# Nanobody substitutions against a MoaD/ThiS family protein

The site on this MoaD/ThiS family protein from Desulfobacterales mixes aromatic and aliphatic side chains with charged ones, spread over strands and loops. The chemical problem is to cover nonpolar surface without leaving nearby charges buried and unpaired.

Target sequence: MISVNVKLYGTLPWRFQGYDPEKGLTVQLGQGARVLDLTEKLNIAPADTGVVAIDGRVAKPEERIRAGATIRIFQVAHGG

Starting nanobody (VHH): EVQLVESGGGLVQAGGSLRLSCVASGITISDNVMAWYRQPPGNERDWVATIFQEYTDYADSVKGRFTVSRDNAKNTLYLQMNSLEPEDTATYYCWDDDNNIWGQGTLVTVSS

The two are predicted to dock like this:
């Protein structure tokens, strides 16, 4: 298992009861987890996922996540 | 000591333009998640725009009219506001999400 810190932007925080923007979420993932595994675990559909950044760098859905990474997930604009 | 100072607000006619500035001191904002919020008179503070590196996003009500940007050499965040409407009247606040810091706000009044 690896542990990552996740910060959410736009309307994505509204999906998580008690979300604290200063702390973000601590999420446990399997060894070798990718960005798409994280968004799936958080129930964030691909249609709702905008930019994802790992440690300040924009990442693709297939990119692997290292333990202790900080991950930022930005929303896709819905309805303009 | 970290500080965000907004400027550029004022009175403008509907259809006009303004550019707001937010100058940061005590921190470098180039890698931070930065945002603009606004508080219309008698209402809650509403999200307007977010910038992170090349990523930008906007509230539906301002999309296509407002542009968020920054100048890393000047450590300054901007909000270019075009085609202003009376509904855009609000106090505009700069927000540094990485440091949890608000600016003091700058008032924009759009008259018909």
């Amino acid at each position: 298992m690896i542990s990552v810190n996740v910060k959410l932007y736009g309307t994505l925080p509204w999906r998580f009861q008690g979300y604290d923007p200063e702390k973000g979420l601590t999420v446990q993932l399997g060894q070798g987890a990718r960005v798409l595994d994280l968004t799936e675990k958080l129930n964030i559909a691909p249609a709702d996922t905008g930019v994802v950044a790992i440690d300040g760098r924009v990442a693709k859905p297939e990119e692997r996540i290292r333990a202790g990474a900080t991950i930022r997930i930005f929303q896709v604009a819905h309805g303009g | 000591e970290v500080q965000l100072v907004e400027s550029g607000g004022g009175l403008v006619q509907a259809g006009g333009s303004l550019r707001l500035s937010c100058v940061a001191s005590g921190i470098t904002i180039s890698d931070n998640v930065m945002a603009w919020y606004r508080q219309p008179p008698g209402n809650e503070r509403d999200w307007v725009a977010t910038i992170f590196q090349e990523y930008t996003d906007y509230a539906d009500s301002v999309k296509g009219r407002f542009t968020v940007s920054r100048d890393n050499a000047k450590n300054t965040l901007y909000l270019q506001m075009n085609s202003l409407e009376p509904e855009d009247t609000a106090t505009y606040y700069c927000w540094d999400d990485d440091n949890n810091i608000w600016g003091q706000g700058t008032l924009v009044t759009v008259s018909s």

All structures and binding effects here come from computation, not measurement. Numbering is sequential along each chain, rather than by an antibody scheme. Each round makes substitutions in the incumbent, the best binder so far, and compares the result with it. The starting design has no reliable pose on the target.

## Round 1: Y55S/D97L

Y55S shortens a CDR2 side chain, and D97L removes a CDR3 charge. Neither original residue has contacts that can be assigned. The variant is predicted to bind less strongly and is dropped. Its pose is also uncertain, so contacts cannot explain the result.

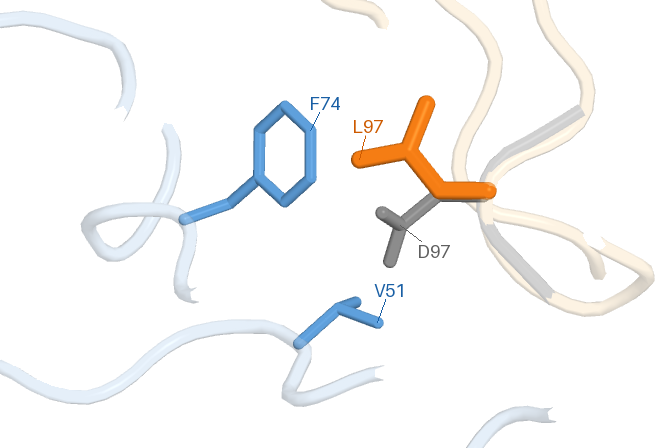
D97L near target V51 and F74, with the old binder laid onto the new pose, the old side chain gray, the new one orange and target residues blue. Each close-up shows one of several predicted models, with close polar atoms joined by dashes; some don't hold up in repeat predictions, and the text doesn't count them.

## Round 2: T50F/Y55N

T50F adds a ring to the still unplaced CDR2, while Y55N removes one. Binding is expected to decrease relative to the incumbent, and the start is retained. No dependable pose emerges, and the two effects cannot be separated.

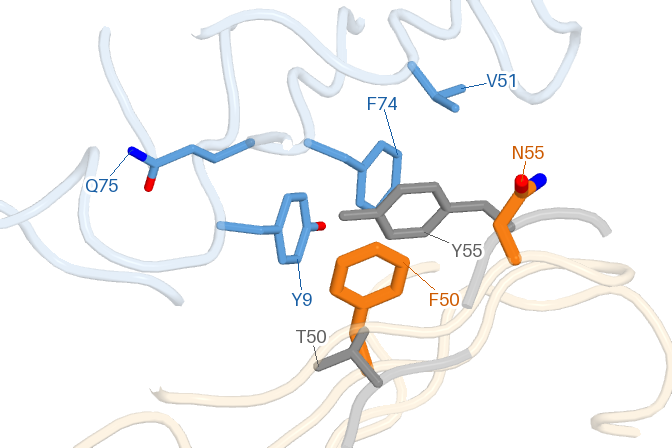
T50F/Y55N with target Y9, V51, F74 and Q75.

## Round 3: D57L

D57L replaces a CDR2 carboxylate, whose partners are unknown, with a hydrocarbon side chain. It is predicted to help binding and is carried forward. The binder now has a credible pose, with L57 against target Y9, F74, Q75 and A77. This largely nonpolar patch likely accepts leucine more readily than a charge that must shed water.

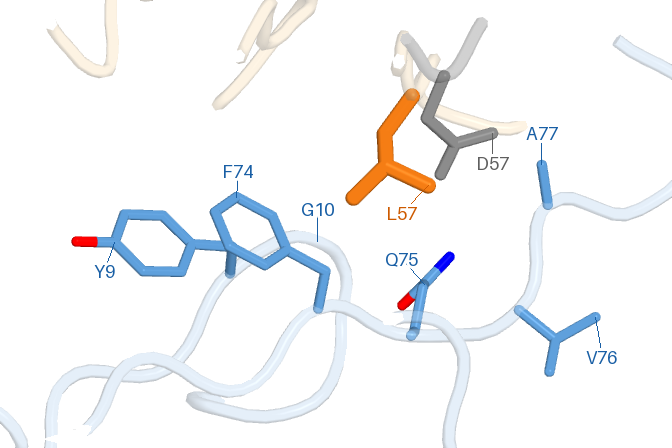
D57L with target Y9, F74, Q75 and A77.

## Round 4: L57V

L57V shortens the side chain resting on target Y9, F74, Q75 and A77. The variant is expected to bind less strongly, so leucine stays. The pose becomes uncertain again. Valine branches closer to the backbone and may not reach across the patch.

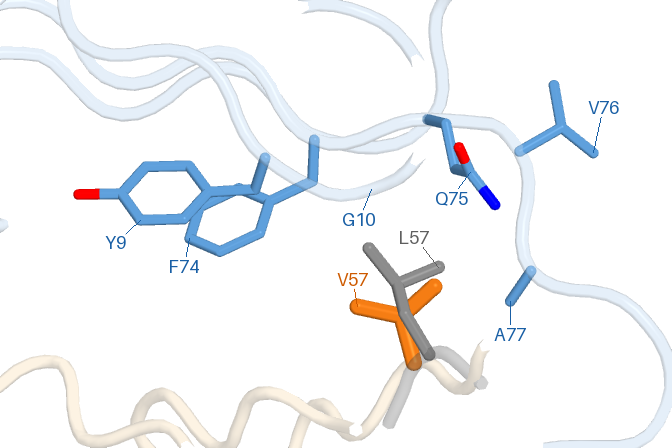
L57V with target Y9, F74, Q75 and A77.

## Round 5: D97S

Binder D97 forms salt bridges with target K7 and R72, makes a backbone hydrogen bond to K7, and both hydrogen-bonds to and lies against Y9. With D97S, binding is expected to fall sharply, and aspartate is kept. The variant has no clear pose. Serine can hydrogen-bond, but presumably cannot replace a negative charge shared by two basic residues.

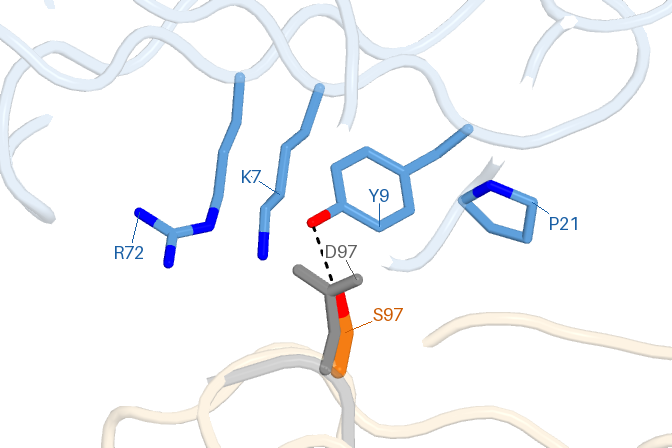
D97S with target K7, Y9 and R72.

## Round 6: W95R

W95R replaces a CDR3 ring that rests on target P21. It is predicted to hinder binding and is not adopted. The binder can no longer be placed reliably. Aromatic faces stack well on proline, and a flexible, charged arginine is probably a poor stand-in.

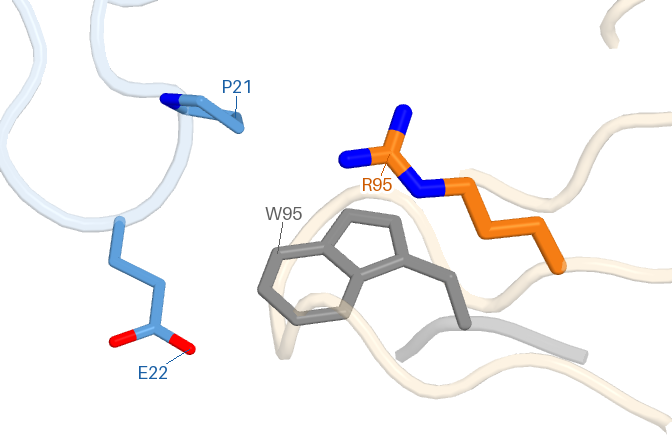
W95R with target P21 and E22.

## Round 7: L57R

L57R puts a long, basic side chain where leucine meets target Y9, F74, Q75 and A77. The variant is predicted to bind less strongly and is set aside. Its pose is unresolved. Together with the original aspartate, this suggests that the patch disfavors either charge.

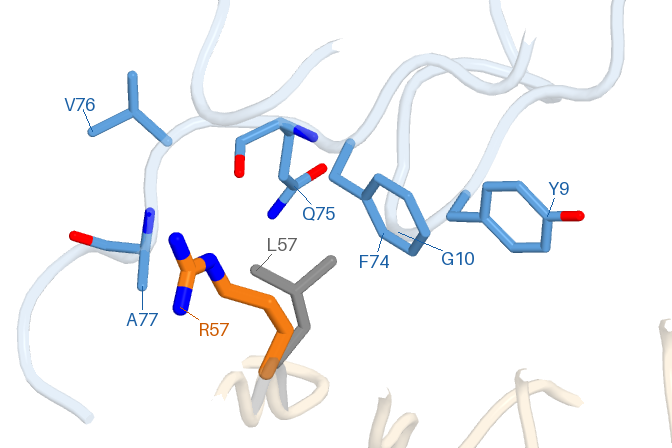
L57R laid onto the earlier design's pose, with target Y9, F74, Q75 and A77.

## Round 8: Y58S

Y58S trims a CDR2 residue with no persistent target contact. Binding is expected to stay about level, and the incumbent stands. S58 also makes no lasting contact, although binder F52 picks up target V58. Position 58 of the binder seems to contribute little.

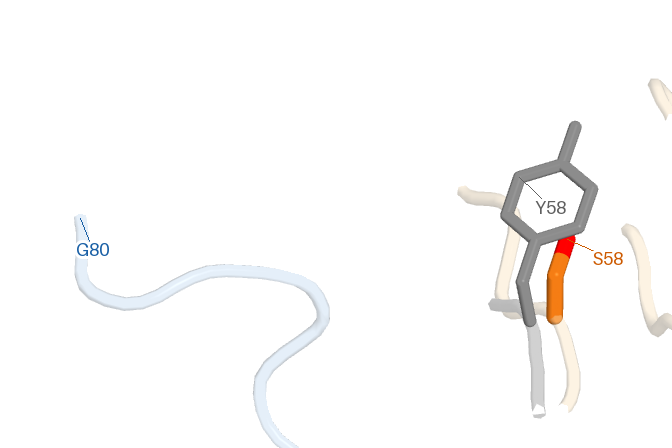
Y58S with target G80.

## Round 9: F52W/T56I

F52W enlarges a CDR2 ring lying on target A53 and F74, while T56I changes a residue that only grazes target A77. The pair is predicted to help binding, and both are kept. W52 additionally reaches target V58, I56 still only brushes A77, and binder V33 shifts from target F74 to R72. The broader ring is a plausible cause, but this round cannot apportion credit.

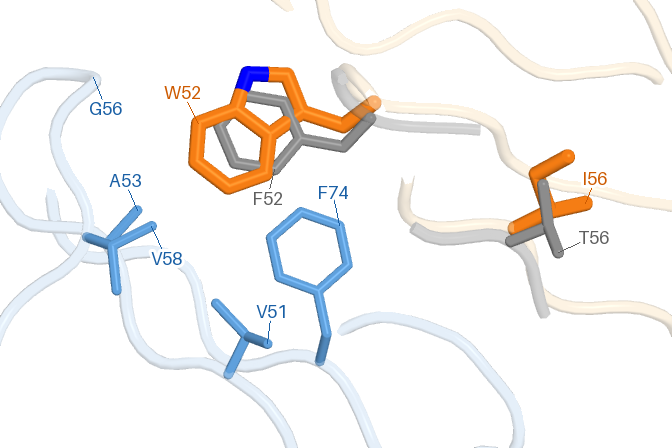
F52W/T56I with target A53, G56, V58 and F74.

## Round 10: W52S

W52S removes the ring covering target A53, V58 and F74. The variant is predicted to bind far less strongly, so tryptophan remains. No trustworthy pose is found. A small hydroxyl side chain likely leaves this hydrophobic surface uncovered.

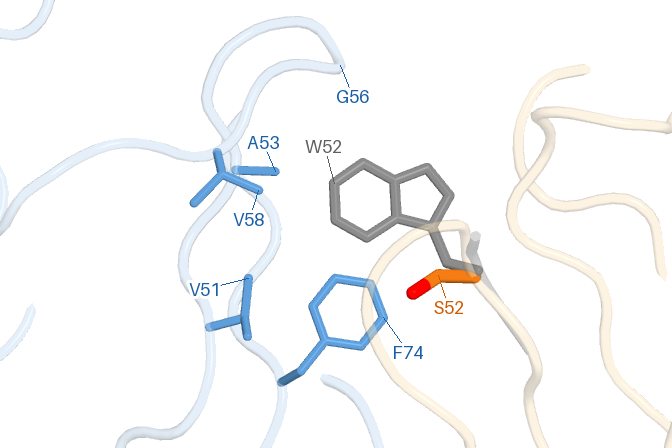
W52S laid onto the earlier design's pose, with target A53, V58 and F74.

## Round 11: D98N

D98N neutralizes a CDR3 residue that forms a salt bridge with target R72. Binding is expected to increase, and the variant becomes the incumbent. N98 hardly meets R72, binder V33 loses its contact with R72, and binder D97 loses its backbone hydrogen bond to target K7. These losses do not explain the gain, though a second carboxylate beside D97 may cost more in repulsion and desolvation than it returns.

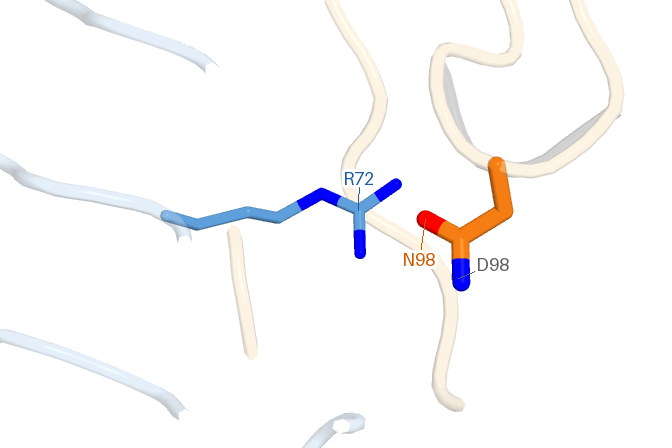
D98N with target R72.

## Round 12: D97Q

D97Q puts a longer, neutral amide in place of the carboxylate that pairs with target K7 and R72 and hydrogen-bonds to Y9. It is predicted to hinder binding severely and is discarded. As with serine, the pose becomes uncertain. Polarity alone appears insufficient here, pointing to the charge, perhaps together with aspartate's short reach.

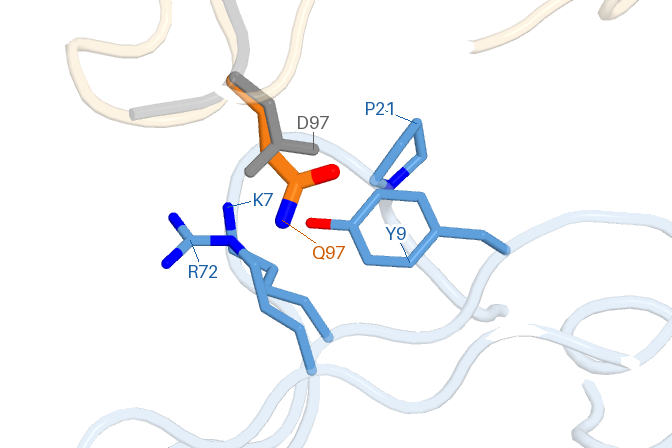
D97Q laid onto the earlier design's pose, with target K7, Y9 and R72.

## Round 13: Q53Y

Q53Y replaces a CDR2 residue that skims target G56. The variant is predicted to bind more strongly and is carried forward. Y53 has no consistent target contact, and binder K63 loses a hydrogen bond to the backbone of target H78. The contacts offer no explanation for the improvement.

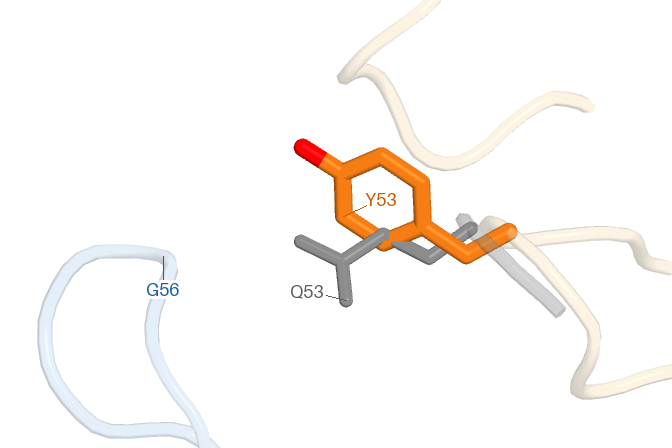
Q53Y with target G56.

## Round 14: N100A

N100A removes a CDR3 amide that lies against target E22 and hydrogen-bonds to it. Binding is expected to remain roughly unchanged, and asparagine is retained. A100 only grazes E22, but binder V33 regains target F74, binder T50 meets target Y9, and D97 recovers its backbone bond to K7. These gains may offset the loss, or the original bond may be worth little.

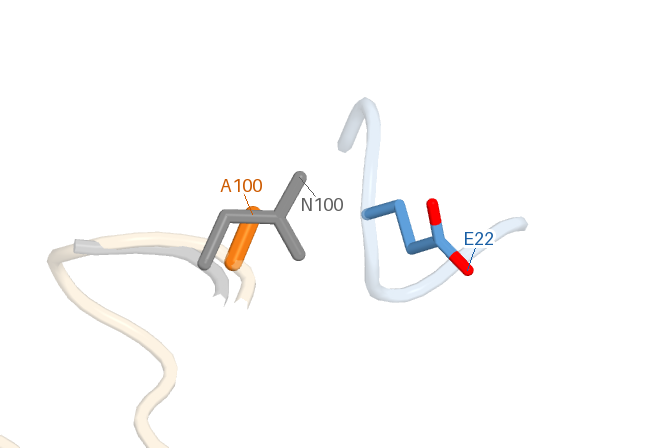
N100A with target E22.

## Round 15: L57Y

L57Y introduces an aromatic ring where leucine contacts target Y9, F74, Q75 and A77. It is predicted to hinder binding greatly, and leucine stays. Y57 keeps F74, Q75 and A77 but loses Y9. Given the valine result, the patch seems to select for shape as well as hydrophobicity, with tyrosine too bulky or rigid to fit as leucine does.

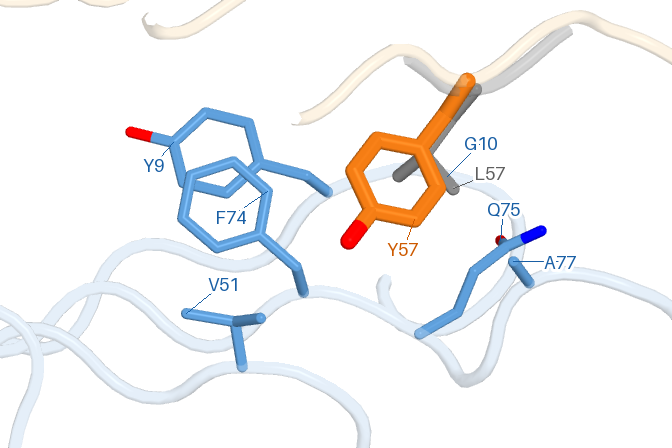
L57Y with target Y9, F74, Q75 and A77.

## Round 16: N32D/W95F

N32D adds a charge at a CDR1 position without a stable target contact, and W95F shrinks the ring now resting on target P21 and E22. The variant is predicted to bind more strongly, and both substitutions are adopted. D32 makes no lasting contact, while F95 keeps P21 and E22. Binder T50 gains target Y9, D97 regains its backbone bond to K7, and binder N100 trades a hydrogen bond to E22 for one to K7. The smaller ring may let CDR3 settle better, but neither substitution is tested alone.

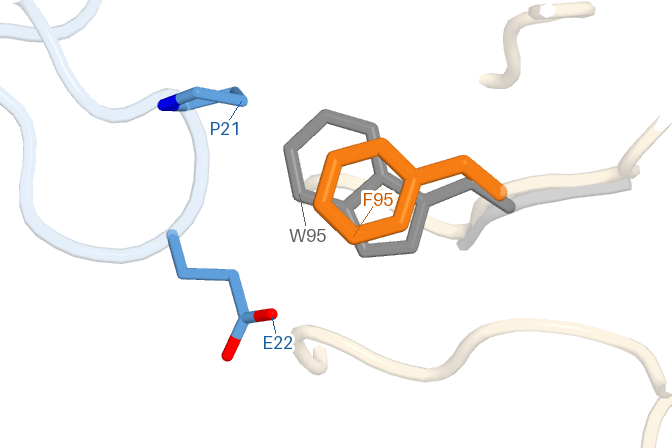
W95F with target P21 and E22.

## Round 17: W52F

W52F restores the original phenylalanine where tryptophan spans target A53, G56, V58 and F74. Binding is expected to drop steeply, so tryptophan is kept. F52 holds A53 and F74 but loses G56 and V58. This isolates position 52 and suggests that the larger ring's coverage matters, at least in this background.

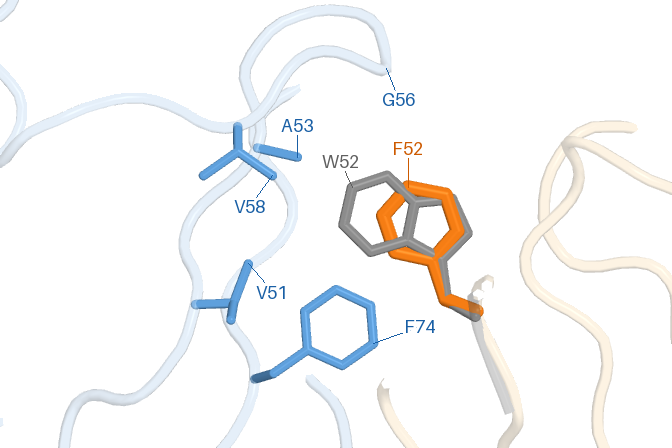
W52F with target A53, G56, V58 and F74.

## The final design

The best design comes from round 16 and carries N32D/F52W/Q53Y/T56I/D57L/W95F/D98N. It is predicted to bind far better than the start, with a confidently modelled interface.

Final sequence: EVQLVESGGGLVQAGGSLRLSCVASGITISDDVMAWYRQPPGNERDWVATIWYEYILYADSVKGRFTVSRDNAKNTLYLQMNSLEPEDTATYYCFDDNNNIWGQGTLVTVSS

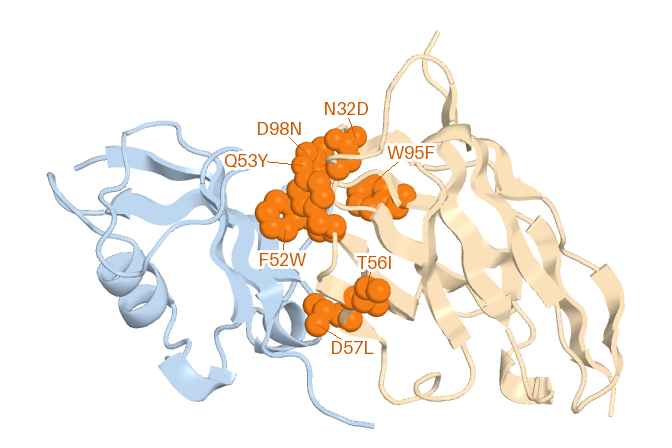
The whole final complex, with the target pale blue, the binder pale orange and side chains that differ from the start as orange spheres.

## What this target wants from a binder

The predictions favor two fitted hydrophobic side chains in CDR2: tryptophan at 52 across target A53, G56, V58 and F74, and leucine at 57 against target Y9, F74, Q75 and A77. In CDR3 they favor aspartate at 97, paired with target K7 and R72 and hydrogen-bonded to Y9, with neutral asparagine beside it at 98. An aromatic ring at 95 suits target P21 and E22.

Binder V33, W47, T50, Y55, N100 and W102 complete the modelled interface. Of these, only N100 is changed alone, and it tolerates alanine. Tyrosine at 53 is favored for reasons the contacts do not show, and the separate contributions of binder D32 and I56 are unknown.

The predictions argue against smaller side chains at 52, against valine, tyrosine or a charge at 57, against arginine at 95, and against neutralizing 97.